The target is a winged helix-turn-helix domain-containing protein from Bacillota.

Target sequence: MMNLNRNNTHIRRTPVPTDLLLNPHLSNDAKAAAAILYTYDDSRWSLAEMAAGLHTTEEKLSEIFSVLNEWGYLNIHFEDGVSVLMLL

Starting minibinder sequence: SRVIRLRGNSEEQKRAFRLYAQAMLARLEERLSSPDLSRAERREIVESAIANVEATSSDPRLIAIFAREARALLNQ

Predicted starting complex, target first:
Amino acid sequence: MMNLNRNNTHIRRTPVPTDLLLNPHLSNDAKAAAAILYTYDDSRWSLAEMAAGLHTTEEKLSEIFSVLNEWGYLNIHFEDGVSVLMLL
Amino acid sequence: SRVIRLRGNSEEQKRAFRLYAQAMLARLEERLSSPDLSRAERREIVESAIANVEATSSDPRLIAIFAREARALLNQ
Repeated sequence: MMNLNRNNTHIRRTPVPTDLLLNPHLSNDAKAAAAILYTYDDSRWSLAEMAAGLHTTEEKLSEIFSVLNEWGYLNIHFEDGVSVLMLL
Repeated sequence: SRVIRLRGNSEEQKRAFRLYAQAMLARLEERLSSPDLSRAERREIVESAIANVEATSSDPRLIAIFAREARALLNQ
């Protein structure tokens, strides 16, 4: 059995649901976008900035959100004119 | 779990709203494109999609627009 050393404490890590990363029905782009969403915090990011950071378009990112919602990884609601993403 | 509030002015928020609604409708339209669906199955798929949006959104405008456009797909 291979022994993996993960004691590098200067590397920041973000937990991401394992079953999301292993889901064969999600594209690699959807998995990458989801993983990066787990690094974001509250209201610092516009949709355009998130799309730019992922090297994609707002349209493609919105499609990814709808796929993640279908699989239960993401809920989106719009409250008082603000888009709110809930990562589950 | 994590909550992300998108930053943006009124126009940017309206754009995010429209793009997400469009993406949901496009996915629904693709699901309805299967040639083996009965009329009852198509209706169930549409109503289930509407129920999901009602469960995941507190925005009555998103719900109303999505429900109207989703039901319109049954008349095609």

All structures and binding effects described here are computed predictions, not measurements.

What do L19V and M24R do in the binder's first helix?

Result: The modelled interface deteriorates sharply against the starting design. Binder L19 originally rests against target E58 and E59, while M24 only grazes target S66. Shorter valine may lose that packing, but no reliable pose emerges to show it.

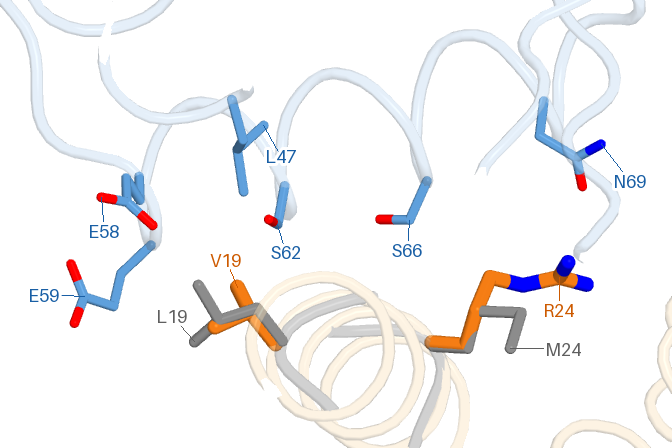
L19V and M24R, overlaid on the earlier pose near target E58, E59 and S66, with old side chains gray, new ones orange and target residues blue. Only one of the repeated predictions is pictured each time, with dashes for its possible hydrogen bonds; the text counts only contacts that most of the models share.

How do Y20M and A23T fare in the same helix?

Result: They are expected to reduce affinity greatly. Binder Y20 lies against target F65, S66, I76 and F78, of which methionine keeps only F78. Binder T23 preserves alanine's contacts, so losing the broad aromatic ring is the likelier cause.

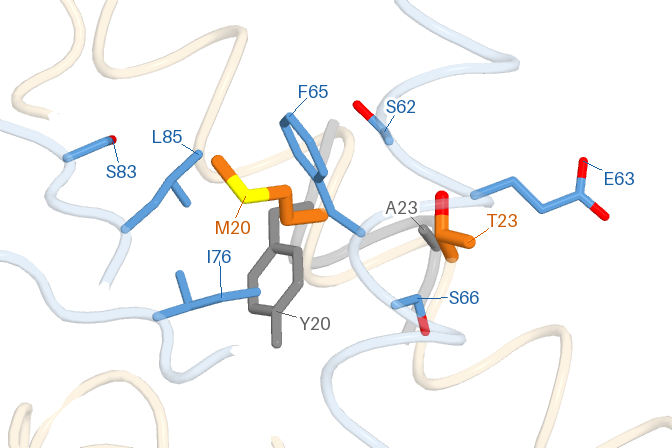
Y20M and A23T beside target S62, E63, F65, S66 and I76.

What follows from R2Y in the binder's strand and T56I in its second helix?

Result: The modelled interface deteriorates. Tyrosine keeps binder R2's packing but loses its hydrogen bonds to the backbone of target Y38 and Y40. That may outweigh isoleucine's new contacts with target I76 and F78.

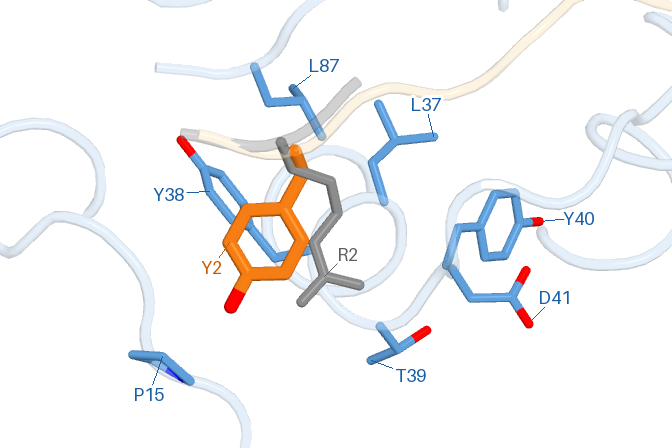
R2Y beside target Y38, Y40 and L87.

What if the strand edit I4M accompanies Y20E?

Result: A large drop in affinity is expected, and the design cannot be placed with confidence. In the running best, binder I4 nestles against target L37 and Y40. Glutamate probably suits the largely nonpolar patch around binder position 20 poorly, though either edit could contribute.

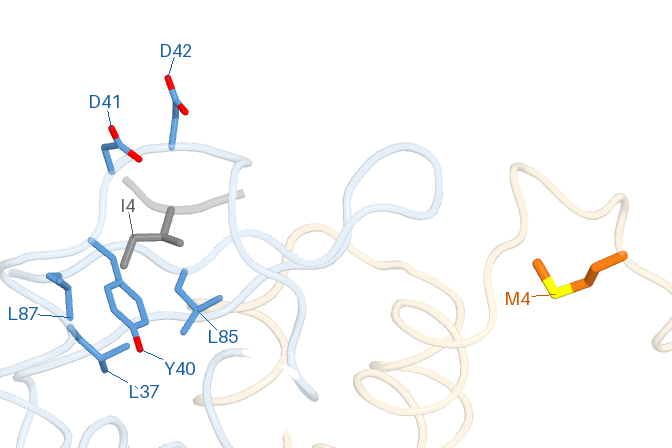
I4M, overlaid on the earlier pose near target L37, Y40 and L85.

How does the binder respond to R7V, in the loop after the strand, with F17Y in the first helix?

Result: Predicted affinity is about the same, and the running best stands. Valine gives up the salt bridge to target E49 but keeps the backbone bond to W45 and adds packing against V82, perhaps compensating. Either ring at binder position 17 meets target F78.

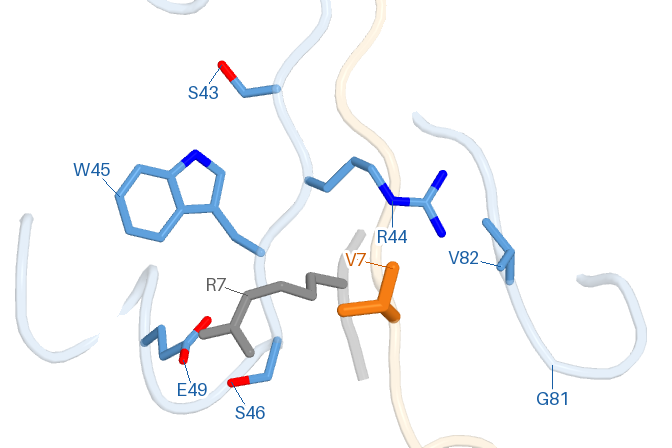
R7V beside target R44, W45, E49 and V82.

What comes of R5A in the strand and R27S in the first helix?

Result: The modelled interface deteriorates severely, leaving no dependable pose. Beforehand, binder R5 touches target S43 and V84, while binder R27 lies along target S66 and V67 and pairs with E70. The small replacements presumably lack the necessary reach and charge.

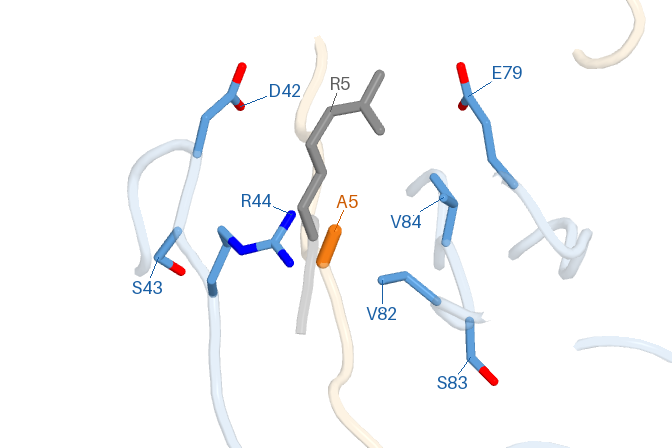
R5A near target S43, R44 and V84.

What about F17L with S57P, in the loop after the second helix?

Result: The modelled interface holds roughly steady, and neither edit is kept. Leucine still reaches target F78, suggesting that binder position 17 needs no ring. Binder P57 gains a backbone hydrogen bond to target F78, without evident net benefit.

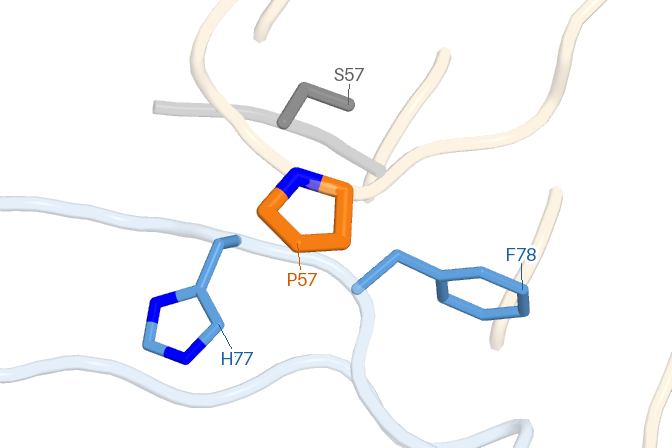
S57P near target H77 and F78, with the old binder overlaid on the new pose.

Where do I4V and R27E leave the design?

Result: They are expected to reduce affinity substantially, and the pose is uncertain. Valine offers target L37 and Y40 less nonpolar surface, while glutamate may repel target E70, the former partner of binder R27. These effects cannot be separated.

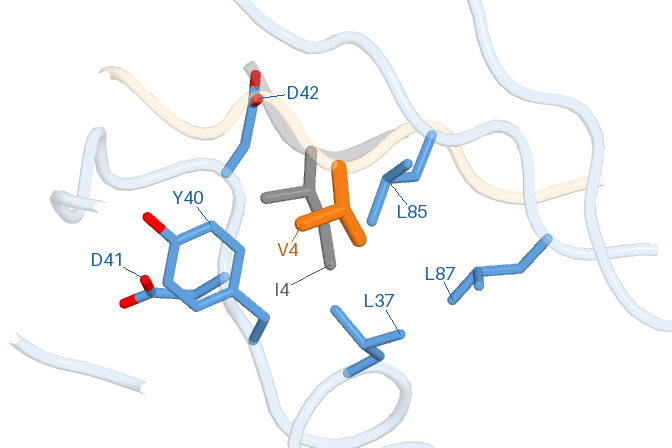
I4V near target L37, Y40 and L85.

What happens with A16D in the first helix and the loop edit S57M?

Result: The pair is expected to enhance affinity, and this design becomes the running best. Both original residues barely reach the target. Now binder D16 meets target L47 and binder M57 meets target F78, while binder A55 and T56 gain backbone hydrogen bonds with target H77 and F78, respectively. These gains apparently outweigh placing aspartate near the like-charged target E58 and losing binder R15's salt bridge to target E59. Neither edit can be credited alone.

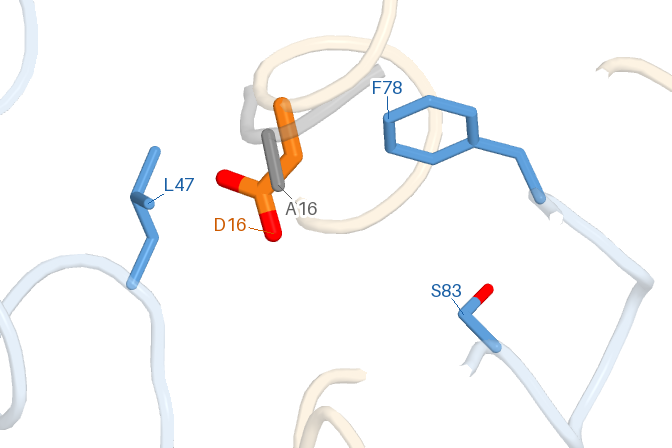
A16D beside target L47, F78 and S83.

How do the loop edits N9T and S58R affect this running best?

Result: The modelled interface deteriorates. Binder position 9 makes no lasting contact either way. Arginine engages target H77 and E79 but forfeits binder S58's hydrogen bonds to the target F78 backbone, and the binder's strand also sheds contacts. The backbone pairing may matter more than the added salt bridge.

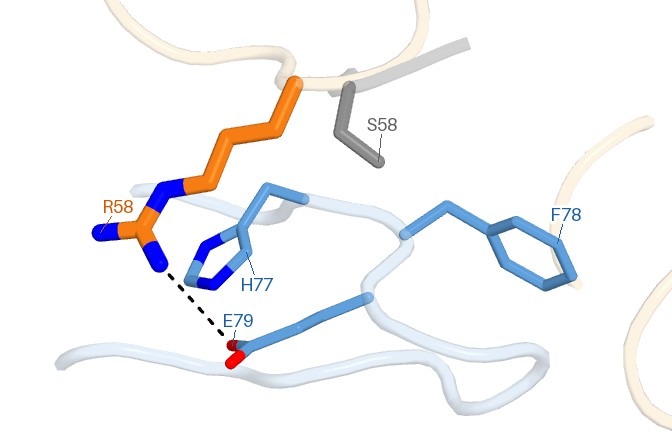
S58R near target H77, F78 and E79, with the old binder overlaid on the new pose.

What is the effect of R15H and A23Y in the first helix?

Result: Predicted affinity falls steeply, with no trustworthy pose. Mostly neutral histidine probably cannot sustain binder R15's salt bridge to target E58, and tyrosine may crowd the spot where binder A23 meets target E63.

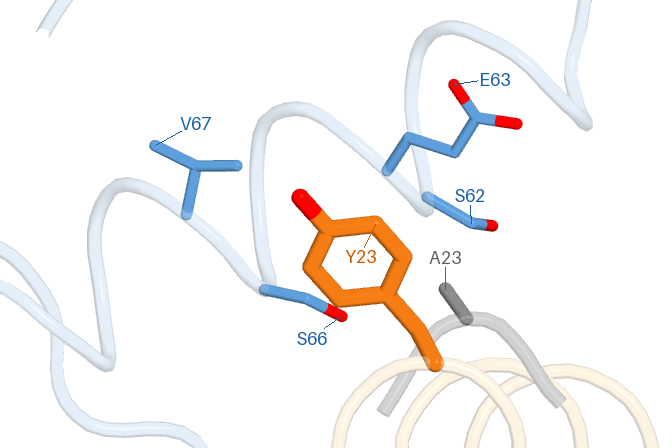
A23Y near target S62, E63, S66 and V67.

And R15Y together with the strand edit V3I?

Result: This pair is expected to reduce affinity greatly, and the binder's placement is unresolved. Isoleucine adds bulk where binder V3 touches target V84, while tyrosine removes the positive charge facing target E58. Either change could be responsible.

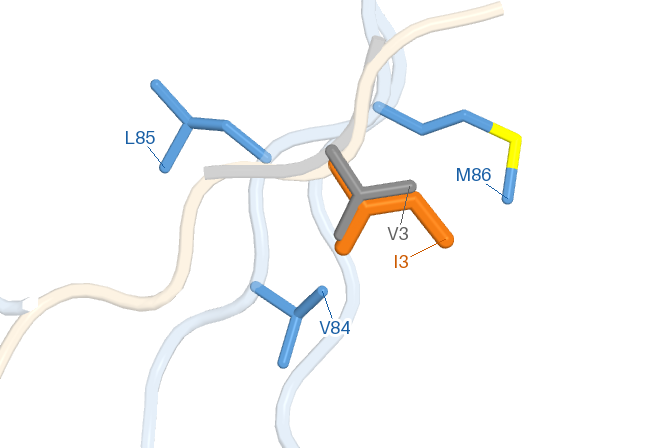
V3I near target V84, L85 and M86.

How does L6E in the strand combine with D16N?

Result: The modelled interface deteriorates markedly. Glutamate keeps the backbone pairing with target S83 but loses leucine's packing against target I76 and L85, and nearby binder residues lose contacts too. Asparagine still touches target L47, so a charge in a nonpolar site is the likelier problem.

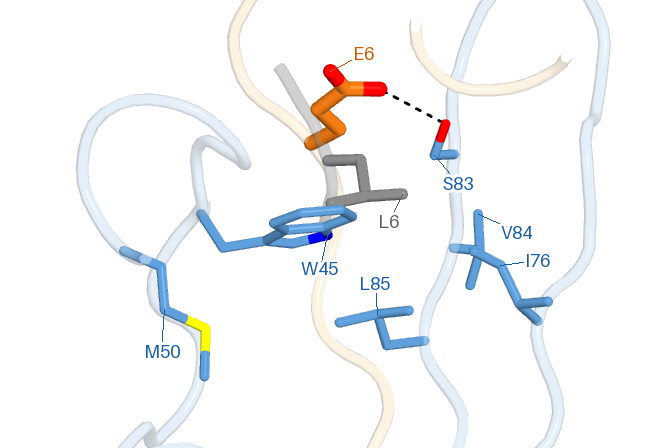
L6E among target W45, I76, S83 and L85.

What happens when the first helix takes Y20D and A23H?

Result: The modelled interface deteriorates drastically, and no convincing pose is found. Short, charged aspartate is unlikely to replace tyrosine against target F65, I76 and F78, and histidine may be too bulky beside target E63.

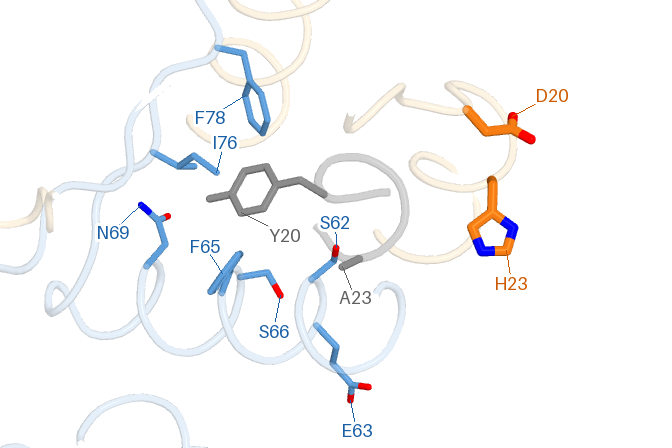
Y20D and A23H, overlaid on the earlier pose near target E63, F65, I76 and F78.

What do L6F and R15W bring?

Result: A large loss of affinity is expected. Phenylalanine adds packing against target M50 and V84 but loses a backbone hydrogen bond to target R44. Tryptophan finds no stable contact, so the missing salt bridge to target E58 is a plausible cause, although phenylalanine may also fit poorly.

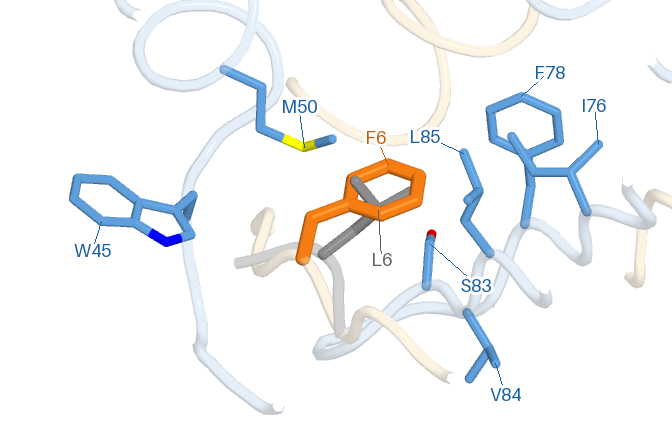
L6F among target M50, I76, V84 and L85.

How does the design fare with S10P, at the start of the first helix, and T56S in the second?

Result: The modelled interface improves, and both edits join the running best. Serine trades threonine's packing against target I76 and F78 for a hydrogen bond to the I76 backbone, while keeping the backbone pairing with F78. Binder S10 only brushes target D80, and proline makes no lasting contact, though it might steady the helix's first turn. Either edit could account for the gain.

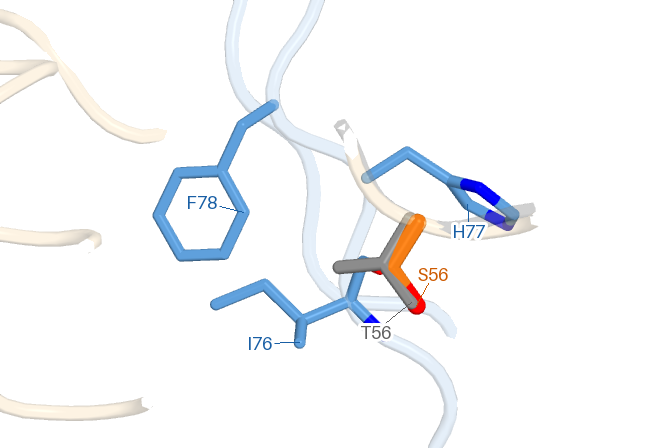
T56S beside target I76, H77 and F78.

The best design overall carries S10P, A16D, T56S and S57M, which together are expected to enhance affinity greatly over the start, with a confidently modelled interface.

Final sequence: SRVIRLRGNPEEQKRDFRLYAQAMLARLEERLSSPDLSRAERREIVESAIANVEASMSDPRLIAIFAREARALLNQ

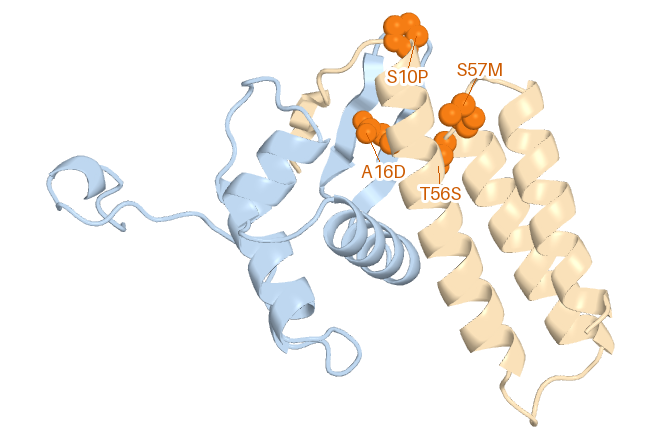
The final complex, with the target pale blue, the binder pale orange and the side chains that differ from the start as orange spheres.

The predictions favor a binder whose strand pairs with the backbone of target S83, L85 and L87. Along it, they prefer arginine at binder position 2, bonding to the backbone of target Y38 and Y40, and branched nonpolar side chains like binder I4 and L6. In the first helix, they favor an aromatic ring at position 20 against target F65, I76 and F78, leucine at binder position 19, a small residue at 23, and arginines at 15 and 27 facing target E58 and E70. Around target F78, they prefer small hydrogen-bonding residues at binder positions 56 and 58, flanking a nonpolar one at 57. Binder positions 7 and 17 appear more tolerant.

The predictions disfavor acidic residues at binder positions 6 and 20, loss of positive charge at 15 or 27, and bulky side chains at 23 or 58. Because every edit comes paired with another, each of these preferences remains an inference.